# Fitting an antibody to the Glcg protein

Our target is the bacterial Glcg protein: MVQTSTSTRTVELITADTALAAVKAGLKESQNLGANVSIAVYNSLLTLVAFAHGDGAPPHSVETSKRKAQTAASTRRPTGNFADHLAVALPLASGNLLTNLGGGLPIRFGGVYVGAIGVGGGTVEQDIAIAKAALSAIGAEPIN

Our starting design is an antibody Fv: VH: EVQLVESGGGLIQPGGSLRLSCVVSGFTIDDYAMSWIRQAPGKGLEWVSVIYANDRTYYADSVKGRFTISRDSSQNTLYLQMNSLRAEDTAVYYCARDFYTKGAWGQGTLVTVSS VL: DIQMTQSPSPLSASVGDRVTITCQASQDISYGLNWYQQKPGKAPKLLIHDASKLQAGVPSRFSGSGSGTDFTFTISSLQPEDIATYYCQQLYRLPLTFGGGTKVEIK

Predicted structure:
Amino acid sequence: MVQTSTSTRTVELITADTALAAVKAGLKESQNLGANVSIAVYNSLLTLVAFAHGDGAPPHSVETSKRKAQTAASTRRPTGNFADHLAVALPLASGNLLTNLGGGLPIRFGGVYVGAIGVGGGTVEQDIAIAKAALSAIGAEPIN
Amino acid sequence: EVQLVESGGGLIQPGGSLRLSCVVSGFTIDDYAMSWIRQAPGKGLEWVSVIYANDRTYYADSVKGRFTISRDSSQNTLYLQMNSLRAEDTAVYYCARDFYTKGAWGQGTLVTVSS
Amino acid sequence: DIQMTQSPSPLSASVGDRVTITCQASQDISYGLNWYQQKPGKAPKLLIHDASKLQAGVPSRFSGSGSGTDFTFTISSLQPEDIATYYCQQLYRLPLTFGGGTKVEIK
């Protein structure tokens, strides 16, 4: 029987175990850097898969880490690089779903996009370094 | 200070088995990707195996089915169980942490597989 | 598998020369490339990660550039202590393959 499936498509989603490992690795790196952060991992369907509010992280980092992850999940690119004419317009047009704050990174395995991570509460440089350490720990593709 | 110290190398006959150990200090082994890399005498570097923080393991084709990477969190130690050793497995074996941003290597342990 | 082709091999230069080593990936690896220095009888040492970012404590005469498939490692002014074999490694996909190495010697 020849099967044709032209009405549906398949997507790959990060597993809970892998997302939790990423969050744990990120929290450890935040301790190494002396930063107190929140870390969120979303899948490619914008479902929250794993989250931690690190001890001492500023309360606003709960939302900013999530927005960074949602932005990287939507754009499939690191956050903080909107063109100038979109830097305010896209956050406004998306009802603050999207943010131009650095610290969000997409998650890929073997070229396959599966979700994104967002880190908030440190400096932008610290947030990015924490996100990269988390990706490295789970074997996700490096992001520059 | 990050340190990685390999041990367990030695001379073994073909078909034999060895277990390499890598004791680490300065970081928790569970939080990082950990790898074994080998270098045959006078040759370049060859990746052998990796274990990630989510416990997923991967192997080079040349060692699949013969080598097993593992770790013991309570001893902060990485292992490489090497079975059915061949002459071409002769190399210095290095353990290494995280290649992406915080790479650190041990000094290596020599494995010689010879009749 | 992603093959990493490294050139030249070997390389001979004088103290003070600008030394350039190239590494070519068989497919696009974005910025997922590291450079290592291995001195005789020693373990490799990570010099550059993410194609261009220097590790802490690495002298500024070392630099890296490139993305995609073509990468360059440069020593701006070769010093006697830079005698070593240099390796690139892609970190984009398993297996995490290395280049063949470039032995740098002082002539």
């Amino acid at each position: 029987m020849v099967q044709t499936s032209t009405s549906t498509r398949t997507v790959e989603l990060i597993t809970a175990d892998t997302a939790l490992a990423a969050v744990k690795a990120g929290l450890k790196e935040s301790q190494n850097l002396g930063a107190n952060v929140s870390i969120a991992v979303y899948n490619s369907l914008l479902t929250l898969v794993a989250f931690a509010h690190g001890d001492g992280a500023p309360p606003h980092s709960v939302e900013t880490s999530k927005r960074k992850a949602q932005t990287a999940a939507s754009t499939r690119r690191p956050t903080g690089n909107f063109a100038d004419h979109l830097a305010v317009a896209l956050p406004l047009a998306s009802g603050n779903l999207l943010t131009n704050l650095g610290g969000g990174l997409p998650i890929r395995f073997g070229g396959v996009y599966v979700g994104a991570i967002g880190v908030g509460g440190g400096t932008v440089e610290q947030d990015i370094a924490i996100a990269k350490a988390a990706l490295s720990a789970i074997g996700a593709e490096p992001i520059n | 200070e990050v340190q990685l110290v390999e041990s367990g190398g030695g001379l073994i006959q073909p078909g034999g088995s060895l277990r390499l150990s890598c004791v680490v200090s300065g970081f928790t082994i569970d939080d990082y990707a950990m790898s074994w890399i080998r270098q045959a005498p006078g040759k370049g570097l060859e990746w052998v195996s990796v274990i990630y923080a989510n416990d997923r393991t991967y192997y080079a084709d040349s060692v699949k089915g013969r080598f097993t990477i593992s770790r013991d969190s309570s001893q902060n130690t990485l292992y490489l169980q090497m079975n059915s050793l061949r002459a071409e497995d002769t190399a210095v074996y290095y353990c290494a942490r995280d290649f992406y941003t915080k790479g650190a290597w041990g000094q290596g342990t020599l494995v010689t597989v010879s009749s | 598998d992603i093959q990493m082709t490294q050139s030249p091999s070997p390389l001979s230069a004088s103290v003070g020369d600008r030394v350039t080593i190239t590494c070519q990936a068989s497919q696009d690896i974005s910025y997922g490339l590291n450079w290592y220095q291995q001195k005789p009888g020693k373990a490799p040492k990570l010099l550059i990660h993410d194609a261009s970012k220097l590790q802490a404590g690495v002298p500024s005469r070392f630099s890296g550039s490139g993305s995609g498939t073509d990468f360059t490692f440069t020593i701006s002014s070769l010093q006697p202590e830079d005698i070593a074999t240099y390796y690139c490694q892609q970190l984009y996909r398993l297996p995490l393959t290395f280049g063949g190495g470039t032995k740098v010697e002082i002539k």

Binder residues carry VH or VL, and all others belong to the target. Numbering runs sequentially along each chain. Every structure and outcome here comes from computation rather than experiment.

The Fv sits across target helices and neighbouring loops. In CDR-H1, VH Asp31 rests against Lys28. In CDR-H2, VH Tyr52 covers Ala137 through Gly139, VH Ala53 pairs backbones with Ala137, and VH Asn54 hydrogen-bonds to Thr18. In CDR-H3, VH Asp98 and VH Tyr100 meet Ser136, while VH Lys102 pairs with Glu29.

On the light side, VL Asp50 forms a salt bridge with Lys132, which also lies near the like-charged VL Lys53. VL Tyr31 and VL Lys53 reach Asn144, and VL Tyr92 and VL Arg93 engage Glu141. We compare each variant with the incumbent, the best design so far.

## CDR-H3, CDR-H2 and CDR-L3

Problem: Does VH Asp98 to Asn compromise predicted binding relative to the starting design?

Solution: No, it is an improvement, and this variant becomes the incumbent. The aspartate hydrogen-bonds to Ser136, whereas the asparagine only grazes it, so contacts do not explain the gain. Perhaps a neutral amide costs less to shield from water than a charge.

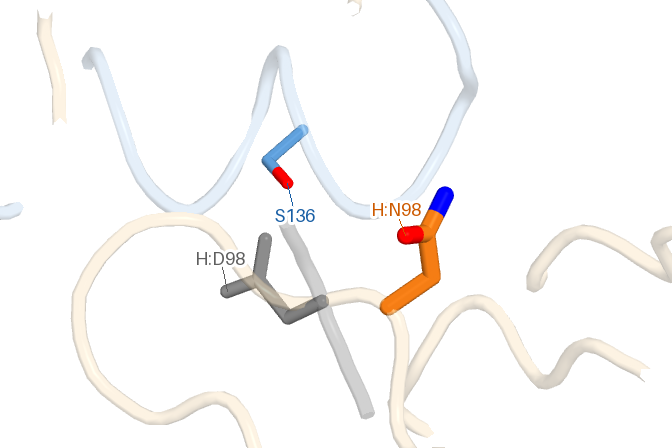
VH Asp98 to Asn, with the old side chain gray, the new one orange and target Ser136 blue. Throughout, dashed lines are the polar contacts of just the one model drawn; the discussion ignores those that don't recur across predictions.

Problem: Can VH Tyr100 to Glu be regarded as beneficial for engaging the target?

Solution: No, it is predicted to be severely detrimental. In the incumbent, the tyrosine lies against Lys132 and Ser136 and hydrogen-bonds to the backbone of Ala129. Glutamate yields no reliable binding arrangement, suggesting that a negative charge near Lys132 cannot replace the ring.

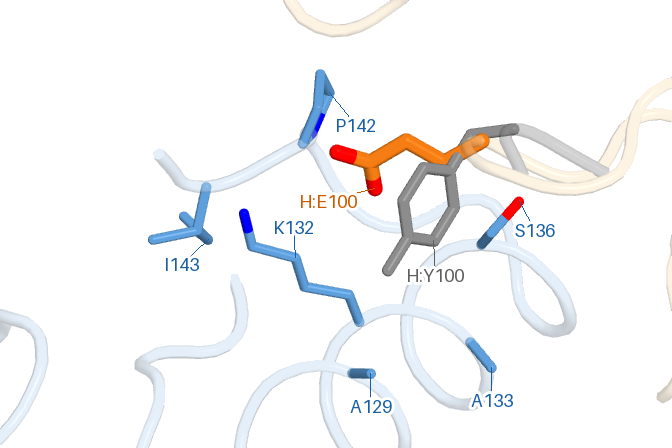
VH Tyr100 to Glu, near target Ala129, Lys132 and Ser136.

Problem: Would VH Tyr52 to Val be a step backward?

Solution: Yes, modelled binding worsens sharply. The ring covers Ile138 and Gly139, and with valine the Fv cannot be placed with confidence. Glycine leaves its backbone accessible to a flat ring, and valine is probably too short to reach.

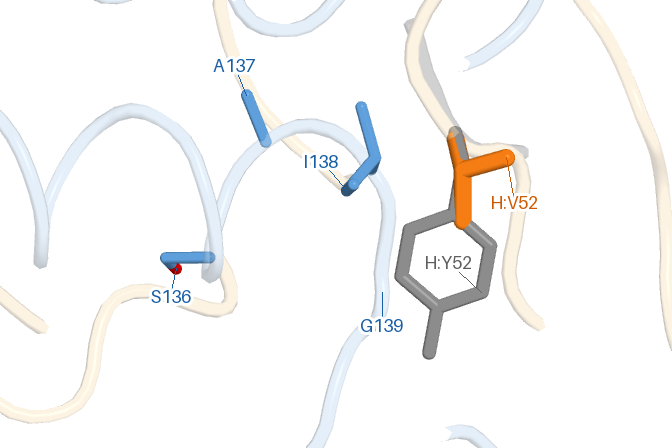
VH Tyr52 to Val, beside target Ala137, Ile138 and Gly139.

Problem: Does VL Leu91 to Glu compromise computed binding?

Solution: No, it roughly matches the incumbent, which we keep. Both side chains merely brush Pro142, so this position seems to contribute little directly.

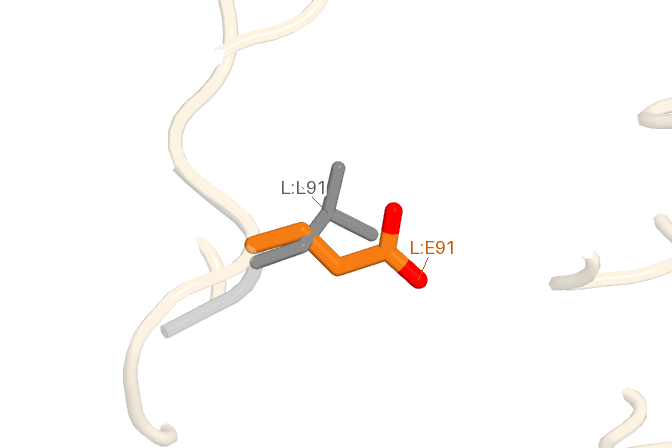
VL Leu91 to Glu, with no target residue near enough to draw.

Problem: Can we count VH Tyr100 to Asn as beneficial?

Solution: No, predicted binding suffers greatly. No dependable complex emerges to replace the tyrosine's contacts with Ala129, Lys132 and Ser136. Since a neutral replacement fares as poorly as a charged one, losing the ring and its far-reaching hydroxyl is the likely shared cause.

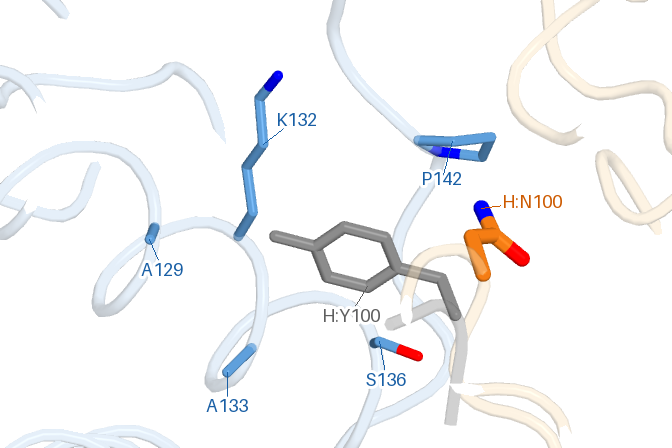
VH Tyr100 to Asn, near target Ala129, Lys132 and Ser136.

Problem: Would VH Asn54 to Phe set this binder back?

Solution: Yes, expected binding is far worse. Asparagine hydrogen-bonds to Thr18, while phenylalanine leaves the Fv's placement uncertain. The ring cannot supply that bond and may also crowd the site.

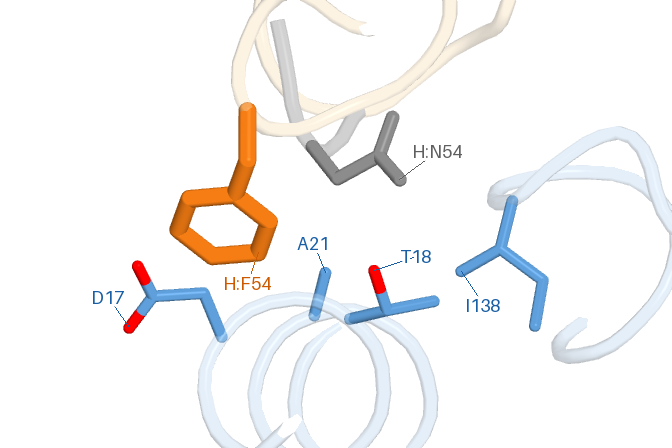
VH Asn54 to Phe, among target Asp17, Thr18, Ala21 and Ile138.

Problem: Does VH Tyr52 to Arg compromise predicted binding?

Solution: Yes, badly. The packing over Ile138 and Gly139 gives way to an unreliable model of the complex. Arginine offers length and valine offers hydrophobicity, yet neither suffices, which points to a need for the aromatic face.

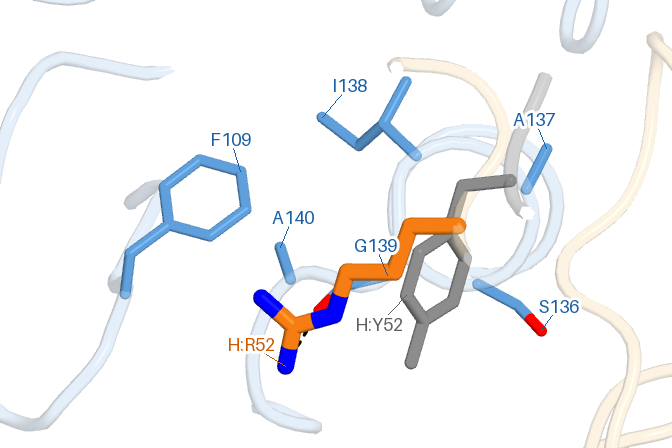
VH Tyr52 to Arg, near target Phe109, Ile138 and Gly139.

Problem: Is VH Lys102 to Leu beneficial for engagement?

Solution: No, it is computed to be highly detrimental. Lysine forms a salt bridge with Glu29, and the leucine variant finds no convincing fit. Presumably a hydrocarbon is a poor partner for that carboxylate.

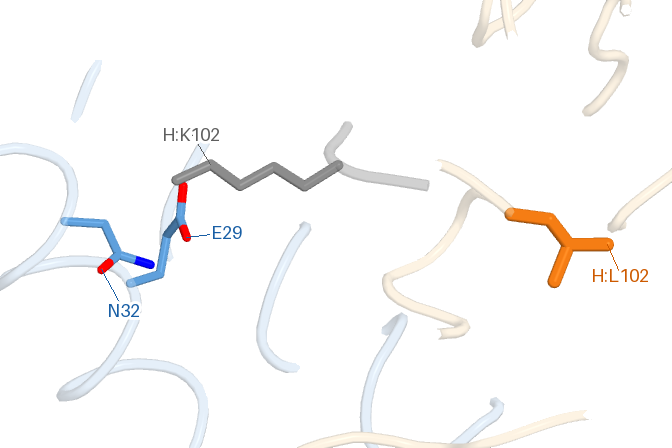
VH Lys102 to Leu, overlaid on the earlier design's pose beside target Glu29 and Asn32.

## CDR-H1 and CDR-L3

Problem: Would VH Tyr32 to Trp be a step backward?

Solution: No, the prediction is more like standing still, and the incumbent stays. Tyrosine skims Lys28 and Asn32, whereas tryptophan presses against Lys28, Glu29 and Ala133. VH Tyr100 also gains a backbone hydrogen bond to Ser136 and contact with Pro142. Added contacts alone evidently do not make a better design.

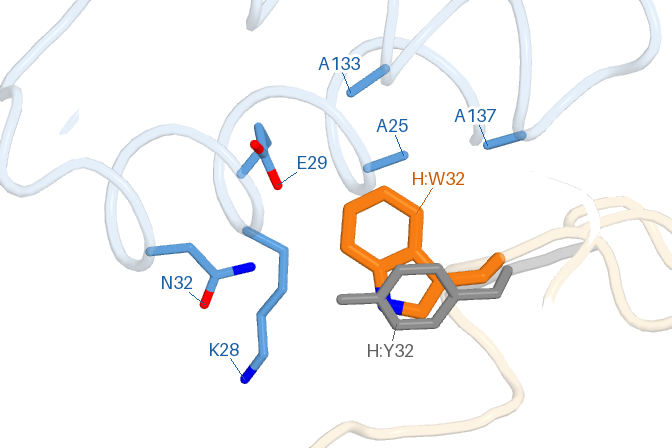
VH Tyr32 to Trp, among target Lys28, Glu29, Asn32 and Ala133.

Problem: Does VH Asp31 to Tyr compromise binding relative to the incumbent?

Solution: No, it is a large predicted improvement, and we carry it forward with VH Asn98. The aspartate by now forms a salt bridge with Lys24; tyrosine instead lies along Lys24, Ala25 and Lys28. Lysines have long hydrocarbon stems, and covering these may be worth more than a charge pair competing with water.

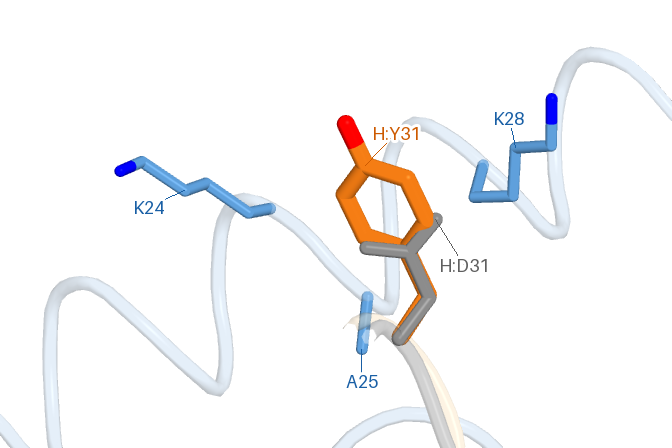
VH Asp31 to Tyr, against target Lys24, Ala25 and Lys28.

Problem: Can VH Tyr32 to Leu together with VL Tyr92 to Phe be regarded as beneficial?

Solution: Yes, modelled binding improves, and both mutations join the incumbent. VH Leu32 trades the tyrosine's hydrogen bond to Asn32 for packing against Lys28. VL Phe92 gives up a hydrogen bond to Glu141 but stays against it and adds Pro142.

Nearby, VH Thr28 and VH Asp30 gain hydrogen bonds to Lys28, while VH Tyr31 leaves Lys28 and VH Tyr100 loses its packing with Ser136. We cannot credit either mutation alone.

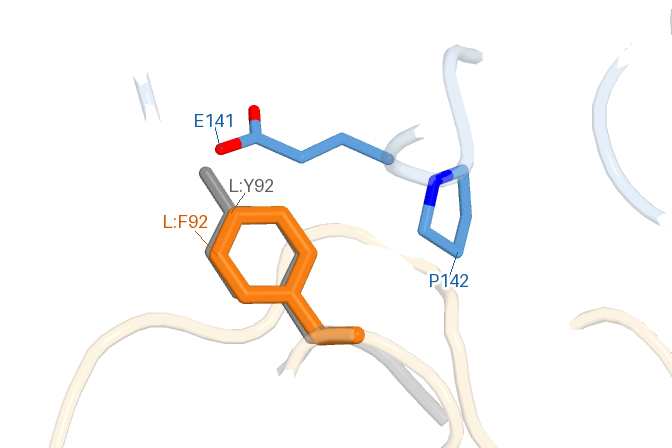
VL Tyr92 to Phe, beside target Glu141 and Pro142.

Problem: Would VH Tyr31 to Asp with VH Leu32 to Gln be a step backward?

Solution: Yes, predicted binding falls steeply. The aspartate touches Lys24 and Lys28 where tyrosine covers Ala21 and Lys24, and glutamine replaces leucine's hold on Lys28 with no lasting contact. The hydrogen bonds from VH Thr28 and VH Asp30 vanish, although CDR-H3 gains contacts with Lys132, Ala133 and Ser136. Undoing the favorable tyrosine probably contributes, but glutamine's share is unknown.

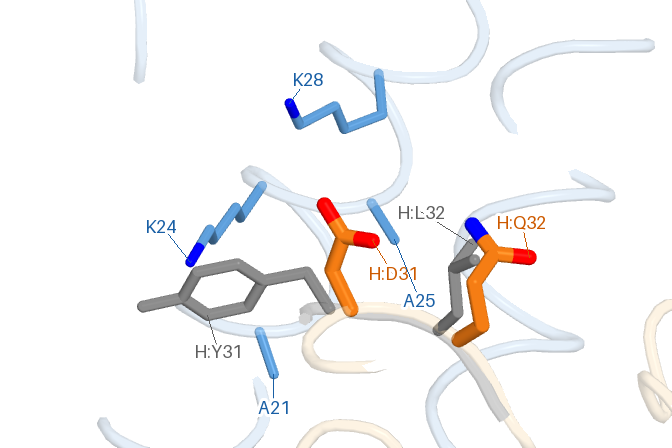
VH Tyr31 to Asp and VH Leu32 to Gln, along target Ala21, Lys24, Ala25 and Lys28.

Problem: Does VH Asp30 to Tyr with VL Phe92 to His compromise expected binding?

Solution: Yes, severely. The aspartate holds Lys28 through a salt bridge and a backbone hydrogen bond, and the phenylalanine rests on Glu141 and Pro142. The variant has no trustworthy bound structure. The lost charge, the more polar ring or both could be responsible.

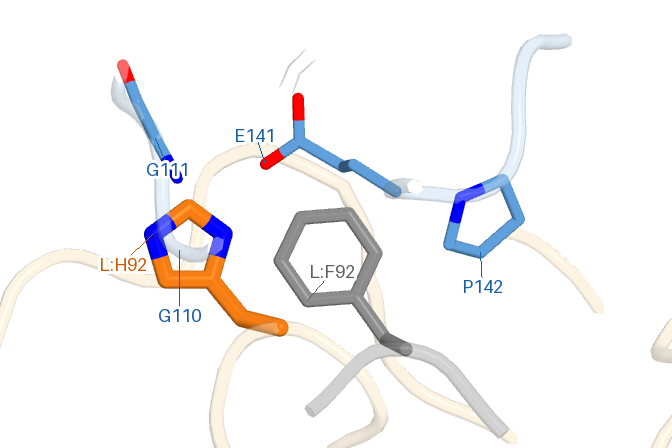
VL Phe92 to His, near target Gly110, Gly111, Glu141 and Pro142.

## CDR-L1 and CDR-H3

Problem: Can VL Tyr31 to Phe be called beneficial?

Solution: No, it is inconsequential for predicted binding, so we keep the tyrosine. Either ring leans on Asn144, suggesting that the hydroxyl adds little.

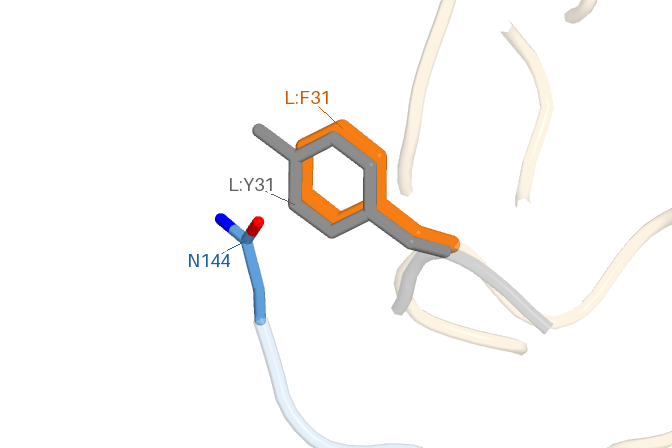
VL Tyr31 to Phe, beside target Asn144.

Problem: Would VH Phe99 to Tyr with VL Ser30 to Leu set the binder back?

Solution: Yes, computed binding worsens. The phenylalanine scarcely meets Ser136, while tyrosine hydrogen-bonds to Glu29 and sits against it and Ala133. Serine and leucine both just graze Pro142. These contacts do not explain the loss, and neither mutation is tested alone.

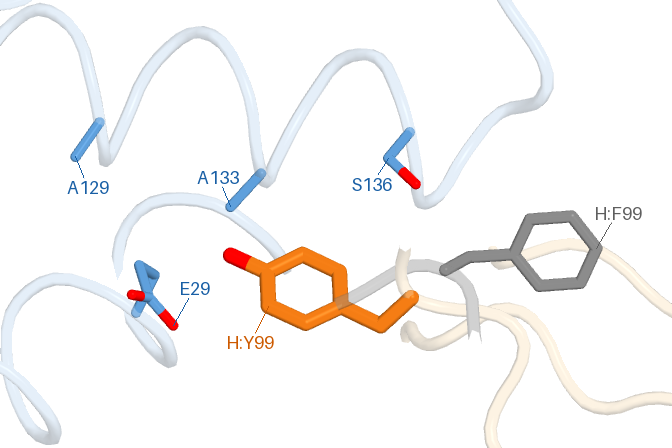
VH Phe99 to Tyr, near target Glu29, Ala133 and Ser136.

## The whole interface

The best design combines VH Asp31 to Tyr, VH Tyr32 to Leu, VH Asp98 to Asn and VL Tyr92 to Phe. Its interface is confidently modelled, and it is predicted to bind far better than the start.

Its sequence is: VH: EVQLVESGGGLIQPGGSLRLSCVVSGFTIDYLAMSWIRQAPGKGLEWVSVIYANDRTYYADSVKGRFTISRDSSQNTLYLQMNSLRAEDTAVYYCARNFYTKGAWGQGTLVTVSS VL: DIQMTQSPSPLSASVGDRVTITCQASQDISYGLNWYQQKPGKAPKLLIHDASKLQAGVPSRFSGSGSGTDFTFTISSLQPEDIATYYCQQLFRLPLTFGGGTKVEIK

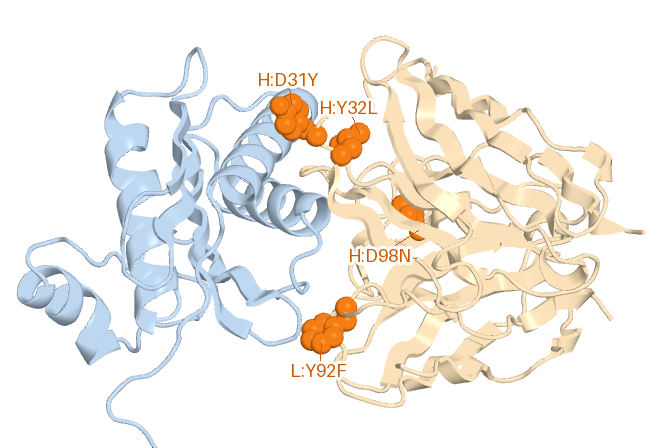
The final complex, with the target pale blue, the binder pale orange and the changed side chains as orange spheres.

What does this target want? The predictions favor tyrosines against its helices: VH Tyr31 over Ala21 and Lys24, VH Tyr52 over Ala137 through Gly139, and VH Tyr100 by Ala133. They prefer neutral VH Asn98 to aspartate, and support nonpolar VH Leu32 and VL Phe92 as a pair.

They also favor keeping small, polar VH Asn54 at Thr18, and positive VH Lys102, although VH Thr101 is Glu29's partner in the final model. That model also holds Lys28 through VH Thr28 and VH Asp30, and Glu141 through VL Arg93, none tested alone.

The predictions argue against exchanging the heavy chain's key tyrosines for nonaromatic residues, making VH Asn54 or VH Lys102 hydrophobic, and assuming that extra contacts must help.